The target is a thioesterase domain-containing protein from Alphaproteobacteria.

Target sequence: MMDERFREDPSPFGAHLGFRMADWREDFARFEMEIAPHHGNRYGVPHGGAYATLLDAAMGHAGCWTGDPEVKQVAFTLSLNVQYLSLPTGKRLIVEARRTGGGRATYFADGEVRDETGALIAKGSGVFRYRRQAG

Starting minibinder sequence: GVEDWDEDDQALLAGAMQMSLEELESTIANFEQMLEEMERAGGGDEGYPYPDITADEVRRLLDIMREAYRRNRAAQQ

Here is the predicted structure of the unmutated complex.
């Protein structure tokens, strides 16, 4: 599905948590993560911070696809809203995010975390700032 | 005002209008706090270093998000 020419190496944080890019295209990104014990909170269920991280990663990529594998674009998160909706019943989390609008320097995105059974686990929105290019 | 907004501002407005009223309220409050901290730190045309944004840019985003809020609220009535 994904054009592998655009695939990035996992960030150190992403590698540590175990999420991977599954799709990246214009205005859209999908990441996936197998649920593992190290994601657990003190009750043994995935920590809310794991959902926020998935949302941040996916939304932060959704506005940064350039259409050219030789051209890189990155963004910083200015604001992230997260709503925690339910617990997963499956074994894998899937976050999908879209750039919903924006201008030359700033964009808005939204995203949803589901498990592989289709249950909606969390959702979010955010405001992102493209990094200024060095002159 | 809105009548002076260029194509870039209009694109930002369209994006902001995709947010719910609750999300807009929260985001506006966050940016209001950001601006207050920039002004307390003596920020001017140079932004707070991270995430590389100026106080004027924050004011512009606030104006746009407030307009999005106004429009979205009016549409619910």
């Amino acid at each position: 599905m994904m054009d592998e020419r655009f695939r990035e190496d996992p960030s150190p944080f992403g590698a540590h948590l175990g999420f991977r890019m599954a799709d990246w295209r214009e205005d859209f990104a999908r990441f996936e993560m197998e649920i593992a014990p190290h994601h657990g909170n003190r009750y043994g269920v995935p920590h809310g911070g794991a959902y926020a991280t998935l949302l941040d990663a996916a939304m932060g990529h959704a506005g940064c696809w350039t259409g050219d594998p030789e051209v890189k674009q990155v963004a910083f998160t200015l604001s992230l809203n997260v709503q925690y909706l339910s617990l997963p019943t499956g074994k894998r989390l899937i976050v999908e995010a879209r750039r919903t609008g924006g201008g030359r320097a700033t964009y808005f995105a939204d995203g949803e975390v589901r498990d592989e059974t289709g249950a909606l686990i969390a959702k979010g929105s955010g405001v992102f700032r493209y990094r200024r290019q060095a002159g | 005002g809105v009548e002076d907004w260029d194509e870039d501002d209009q694109a930002l407005l369209a994006g902001a209008m995709q947010m719910s009223l609750e999300e807009l309220e929260s985001t506006i409050a966050n940016f209001e706090q950001m601006l207050e901290e920039m002004e307390r730190a003596g920020g001017g045309d140079e932004g707070y270093p991270y995430p590389d944004i100026t106080a004027d840019e924050v004011r512009r985003l606030l104006d746009i998000m407030r307009e999005a809020y106004r429009r979205n609220r009016a549409a619910q009535q």

All structures and binding outcomes described here were predicted by computer rather than measured.

## Candidate 1: Leu12 and Phe31

The first candidate put tryptophan in place of the binder's Leu12 and isoleucine in place of its Phe31. In the starting design, which served as the baseline, Leu12 in helix 1 lay against the target's Gly102, Gly103, Thr106 and Phe108, while Phe31 in helix 2 covered target Leu78 and Val127.

Predicted affinity fell sharply. Trp12 hydrogen-bonded to Thr106 but left Gly103 and Phe108, and Ile31 only grazed the target. The new hydrogen bonding probably could not repay the lost packing, though either replacement might have been responsible.

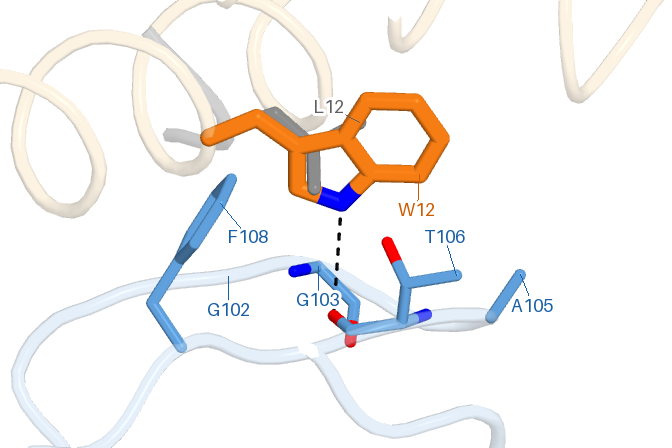
Tryptophan in place of Leu12 near target Gly102, Gly103, Thr106 and Phe108, with the old side chain gray, the new one orange and target residues blue. Dashes in these pictures mark polar contacts in a single prediction; a bond that most other predictions lack is treated as absent in the text.

## Candidate 2: Glu57 and Leu61

Helix 3 received glutamine in place of Glu57 and alanine in place of Leu61. The glutamate had formed salt bridges with the target's Arg129 and Arg132, and the leucine had rested on its Thr106.

The pair was expected to hurt badly, and no reliable bound arrangement emerged. Glutamine has roughly glutamate's shape without its charge, and alanine has little of leucine's reach, so either loss could have mattered.

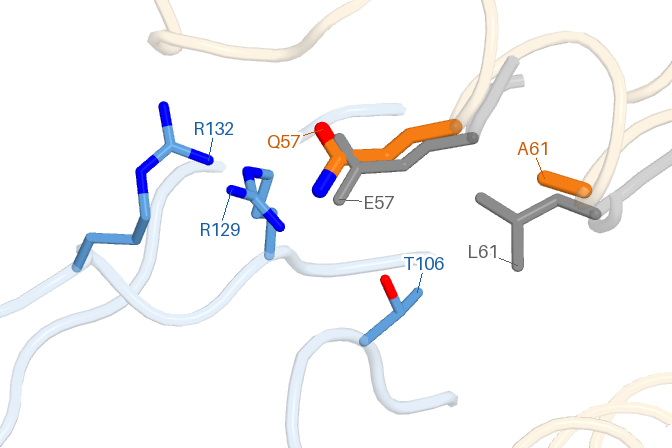
Glutamine in place of Glu57 and alanine in place of Leu61, with target Thr106, Arg129 and Arg132.

## Candidate 3: Ala16 and Asp52

This candidate had asparagine in place of Ala16, which touched target Phe108 from helix 1, and glutamate in place of Asp52, a loop residue that leaned on target Arg132 and hydrogen-bonded to it through the binder's backbone.

It ranked far worse than the baseline. Its position on the target was too uncertain to read contacts from. Because glutamate kept the charge, crowding by asparagine beside Phe108 was a plausible cause, but an untested one.

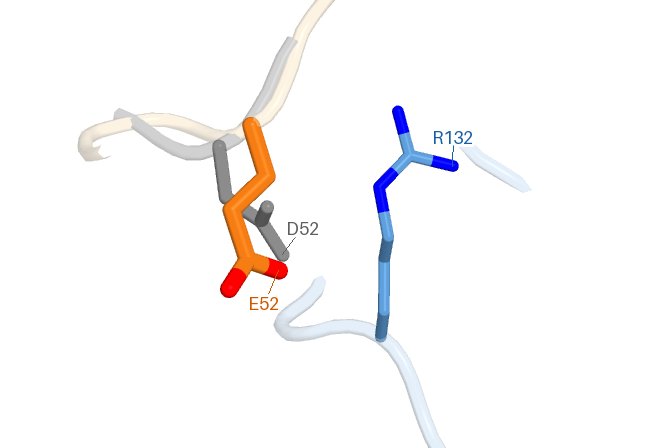
Glutamate in place of Asp52, with target Arg132.

## Candidate 4: Met65

The only replacement was tryptophan in place of Met65, a helix 3 residue in contact with the target's Phe108.

Predicted affinity dropped steeply. Trp65 still met Phe108 and also reached Val127, and binder Asp52 gained a salt bridge with target Arg131. In helix 1, however, Asp8 lost its hydrogen bond to target Arg104, while Leu12 and Gln18 slipped off target Gly103 and Thr100. The bulky indole seemed to have pushed that helix out of position.

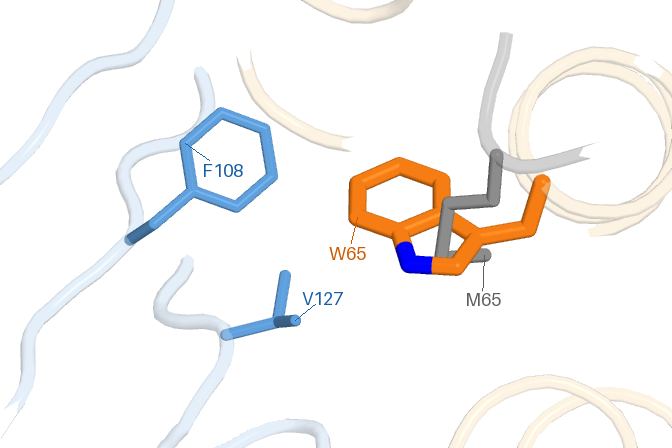
Tryptophan in place of Met65, with target Phe108 and Val127.

## Candidate 5: Pro51

A binder loop received glycine in place of Pro51, whose ring had sat against the target's Phe76.

The ranking hardly moved, and the baseline stayed. Gly51 barely reached Phe76, while neighboring binder Asp52 exchanged its backbone hydrogen bond to target Arg132 for a salt bridge with Arg129. Either the proline contributed little or the loosened loop made up for it.

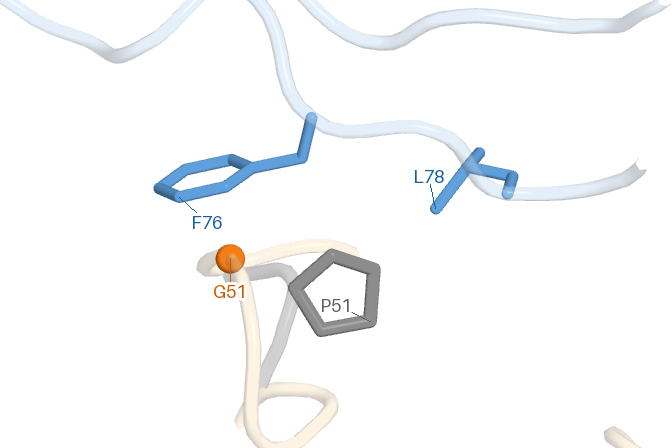
Glycine in place of Pro51, with target Phe76 and Leu78.

## Candidate 6: Leu12 and Phe31

Here the binder carried isoleucine in place of Leu12, beside target Gly102, Gly103, Thr106 and Phe108, and serine in place of Phe31, over target Leu78 and Val127.

The candidate ranked worse. Ile12 kept only Gly102 and Phe108, and Ser31 made no lasting contact. Isoleucine branches closer to the backbone than leucine, which may have limited its reach, and serine was probably too small and polar to cover a hydrophobic patch.

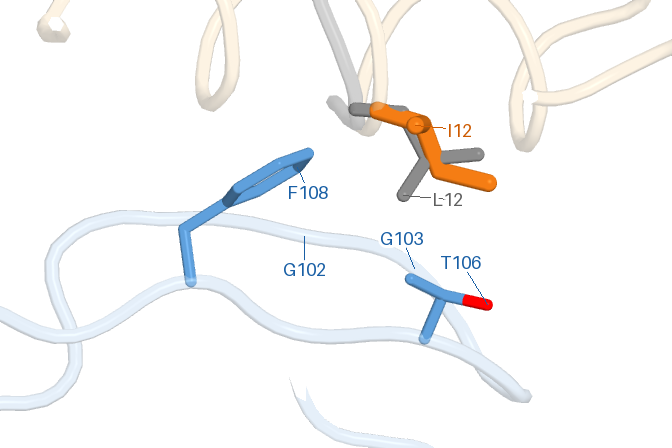
Isoleucine in place of Leu12, with target Gly102, Gly103, Thr106 and Phe108.

## Candidate 7: Asp8 and Phe31

Phenylalanine in place of Asp8 came with tyrosine in place of Phe31. From helix 1, Asp8 had nestled against target Gly103 and Arg104, making a salt bridge with the arginine and a hydrogen bond to its backbone. Phe31 had covered target Leu78 and Val127.

Predicted affinity fell a long way, and the complex could not be modelled convincingly. Phenylalanine could supply neither of aspartate's polar interactions, and tyrosine's hydroxyl may have been awkward in nonpolar surroundings.

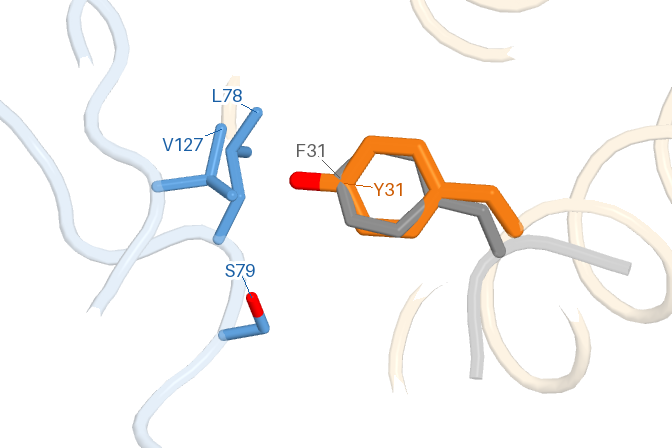
Tyrosine in place of Phe31, with target Leu78, Ser79 and Val127.

## Candidate 8: Leu12 and Leu61

The replacements were tyrosine in place of Leu12 and glutamate in place of Leu61. Both leucines had touched target Thr106, with Leu12 also meeting Gly102, Gly103 and Phe108.

Together they were expected to hurt considerably. Glu61 hydrogen-bonded to Thr106 and paired with target Arg129, but Tyr12 lost the glycines and binder Gln18 left target Thr100. The larger ring may have lifted helix 1. Burying a carboxylate also costs favorable interactions with water, which a new salt bridge does not always repay.

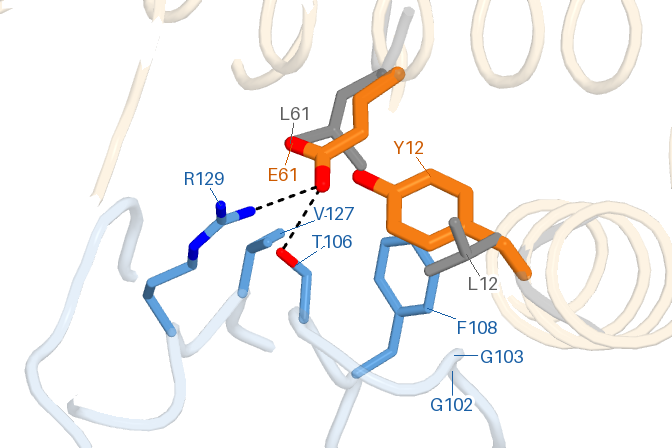
Tyrosine in place of Leu12 and glutamate in place of Leu61, with target Gly102, Gly103, Thr106, Phe108 and Arg129.

## Candidate 9: Asp8 and Glu57

Next came lysine in place of Asp8 and asparagine in place of Glu57. The aspartate had paired with the target's Arg104, and the glutamate with its Arg129 and Arg132.

This combination ranked much worse and gave no trustworthy binding geometry. Electrostatics offered a likely reason: lysine brought positive charge toward one arginine, while neutral asparagine could not form salt bridges with the others.

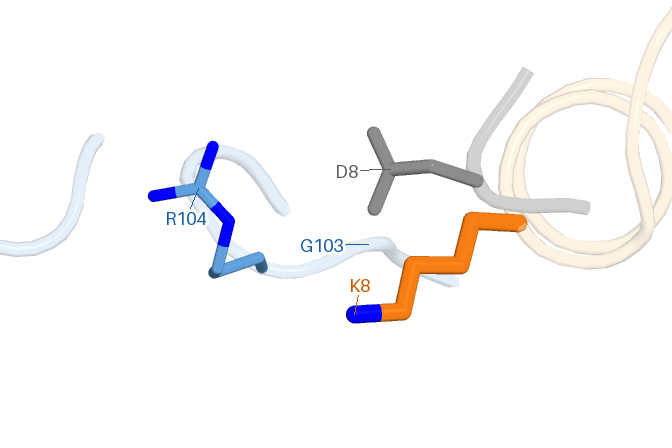
Lysine in place of Asp8, with target Gly103 and Arg104.

## Candidate 10: Glu23 and Glu57

This binder had leucine in place of Glu23, which hydrogen-bonded to target Ser125 from helix 2, and tryptophan in place of Glu57, the partner of target Arg129 and Arg132.

A large fall in predicted affinity followed. Leu23 settled against target Asn81 and Ser125, and Trp57 against Leu78, Thr106 and Arg129. The glutamates' polar bonds were gone, as was the hydrogen bond from binder Thr27 to target Asn81. Extra nonpolar contact was apparently a poor substitute for them.

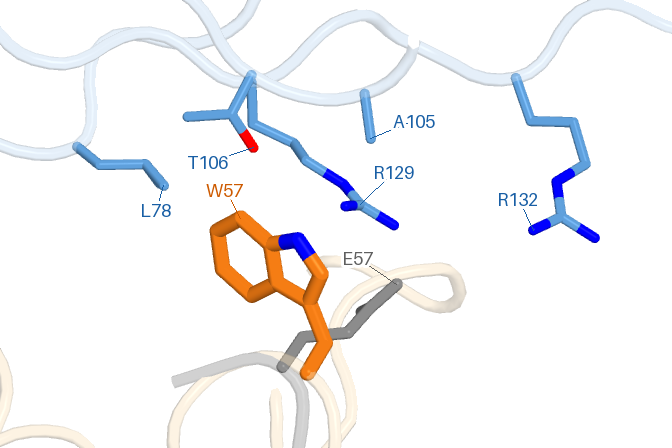
Tryptophan in place of Glu57, with target Leu78, Thr106, Arg129 and Arg132.

## Candidate 11: Tyr50

Phenylalanine in place of Tyr50 removed the hydroxyl from a binder loop residue that lay against target Phe76.

Predicted affinity was essentially unchanged, and the replacement was not kept. Phe50 stayed on Phe76 and also touched target Leu78, suggesting that the hydroxyl had added little.

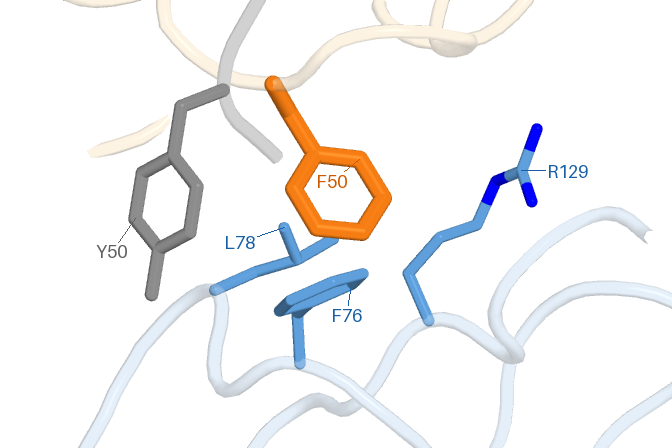
Phenylalanine in place of Tyr50, with target Phe76, Leu78 and Arg129.

## Candidate 12: Gly15 and Ser26

The binder received alanine in place of Gly15 in helix 1 and alanine in place of Ser26 in helix 2. Gly15 had only brushed target Thr100, Gly101 and Phe108, and Ser26 had scarcely touched target Asn81.

The candidate ranked better and became the baseline, carrying both alanines forward. Ala15 fitted against Gly101 and Phe108, and binder Gln18 switched from resting on Thr100 to hydrogen-bonding with its backbone. Ala26 remained peripheral. The methyl at position 15 may have filled a small gap, but alanine also favors helices more than glycine or serine does, so both could have contributed.

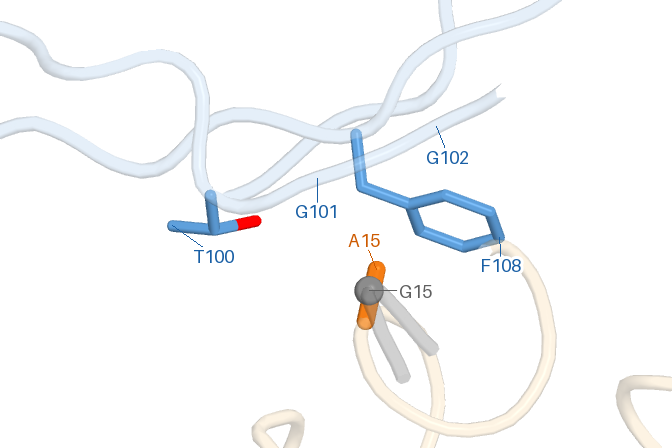
Alanine in place of Gly15, with target Thr100, Gly101, Gly102 and Phe108.

## Candidate 13: Glu22 and Leu61

The new baseline was given histidine in place of Glu22, a helix 2 residue only just touching target Gln83, and proline in place of Leu61, which contacted target Thr106.

Predicted affinity fell heavily. His22 found no steady partner. Pro61 still met Thr106, but binder Asp8 and Gln18 lost their hydrogen bonds to the target backbone. Proline lacks the amide hydrogen that a helix relies on, so distortion of helix 3 was a reasonable suspicion.

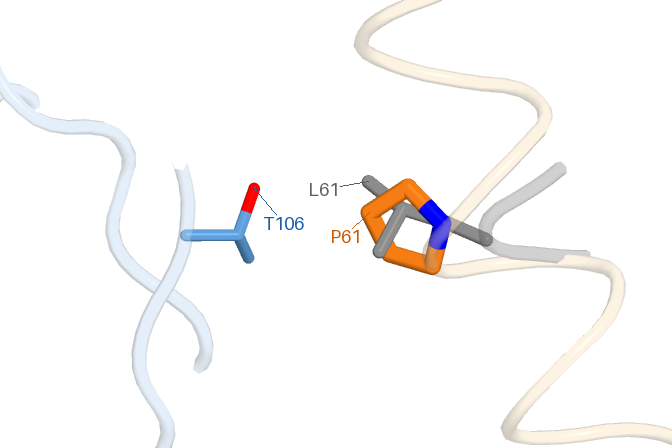
Proline in place of Leu61, with target Thr106.

## Candidate 14: Asp8 and Phe31

This candidate combined glutamine in place of Asp8 with tryptophan in place of Phe31. In the baseline, Asp8 touched target Gly103 and hydrogen-bonded to the backbone of Arg104, while Phe31 lay across target Leu78, Ser79 and Val127.

It ranked far worse, with no dependable placement on the target. Longer, neutral glutamine may have missed aspartate's hydrogen bond, or tryptophan may have been too large. Neither position was ever changed alone, so the cause remained open.

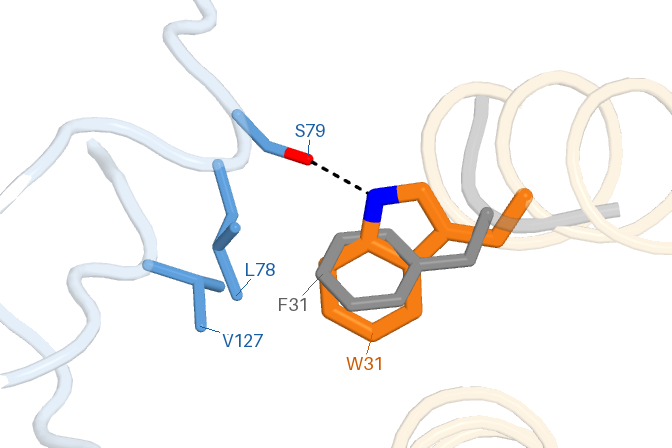
Tryptophan in place of Phe31, with target Leu78, Ser79 and Val127.

## Candidate 15: Ala16

A single replacement put phenylalanine in place of Ala16, whose methyl touched the target's Phe108.

It was expected to hurt greatly. Phe16 contacted target Val127 instead of Phe108, and hydrogen bonds from binder Asp8, Gln18 and Asp52 to the target disappeared. The space probably had room for little more than a methyl, which would also fit the result with asparagine in candidate 3.

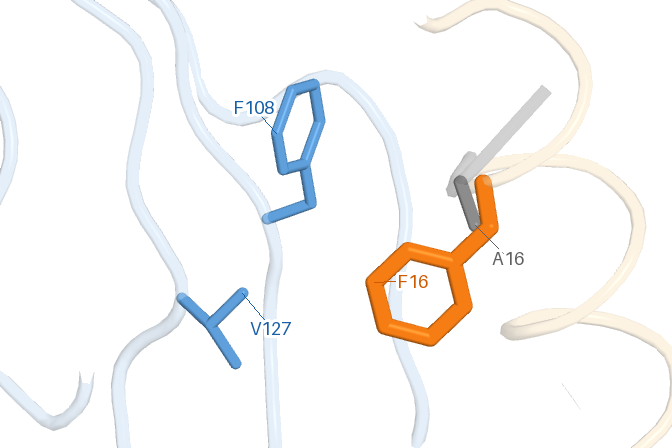
Phenylalanine in place of Ala16, with target Phe108 and Val127.

## Candidate 16: Met65

Helix 3 took leucine in place of Met65, next to target Phe108.

The candidate ranked about level with the baseline, which was retained. Leu65 preserved the Phe108 contact. Considered alongside tryptophan in candidate 4, this suggested that the position accepted a nonpolar side chain of about methionine's size but not a much bulkier one.

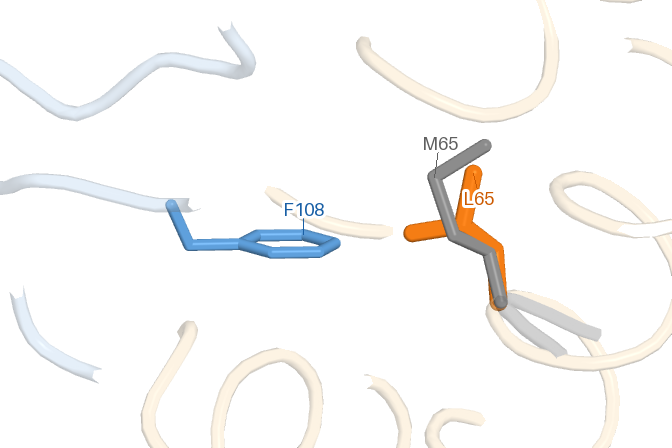
Leucine in place of Met65, with target Phe108.

## Candidate 17: Leu12

This candidate had asparagine in place of Leu12, which in the baseline lay against target Gly102, Thr106 and Phe108.

Predicted affinity rose, and the replacement was kept. Asn12 held on to Gly102 and Phe108 while hydrogen-bonding to Thr106 and the backbone of Gly103. Binder Ala11 now packed against Gly102, although Met65 lost touch with Phe108. Glycine leaves its backbone accessible, and a compact amide could probably satisfy the polar groups here without the bulk of tryptophan or tyrosine.

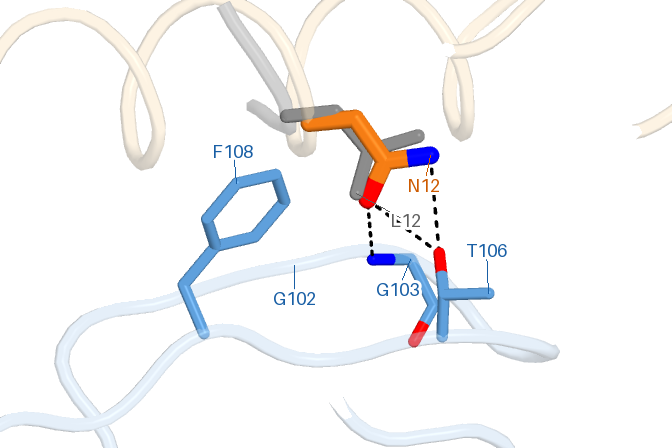
Asparagine in place of Leu12, with target Gly102, Gly103, Thr106 and Phe108.

## The resulting design

Candidate 17 was the best overall, combining Asn12, Ala15 and Ala26. It ranked far better than the starting design, and its interface was predicted with confidence.

Final sequence: GVEDWDEDDQANLAAAMQMSLEELEATIANFEQMLEEMERAGGGDEGYPYPDITADEVRRLLDIMREAYRRNRAAQQ

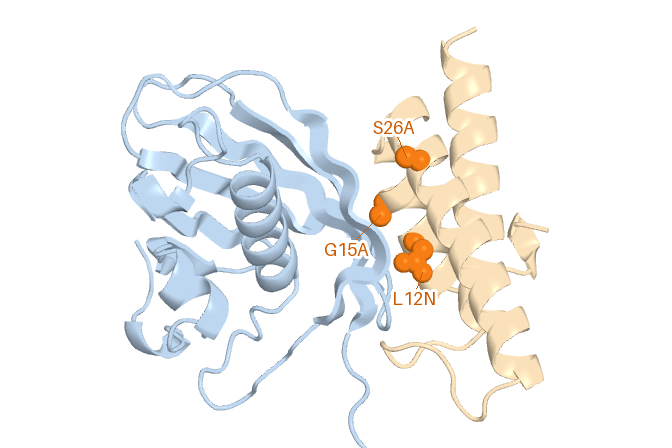
The whole final complex, with the target pale blue, the binder pale orange and the side chains that differ from the start as orange spheres.

## What the target wants from a binder

The predictions favored a close fit of helix 1 against the target's Thr100 to Phe108 stretch. That meant a compact hydrogen-bonding side chain, asparagine, at binder position 12 and small alanines at 15 and 16, with Gln18 bonding to the target backbone.

They also favored keeping Asp8 beside target Arg104, Glu57 beside Arg129 and Arg132, Phe31 over Leu78 and Val127, and Leu61 on Thr106, although these positions were only changed in pairs. Binder Glu23, Thr27 and Asn30 supplied hydrogen bonds to target Ser125, Asn81 and Ser79. Positions 50, 51 and 65 tolerated phenylalanine, glycine and leucine, respectively.

The clearest thing to avoid was a large aromatic at 16 or 65, near target Phe108. Candidates with aromatics at 12, proline in helix 3, or no acid at 8 or 57 also ranked far worse. New contacts were expected to help when they added to the existing fit, and generally to hurt when they displaced it.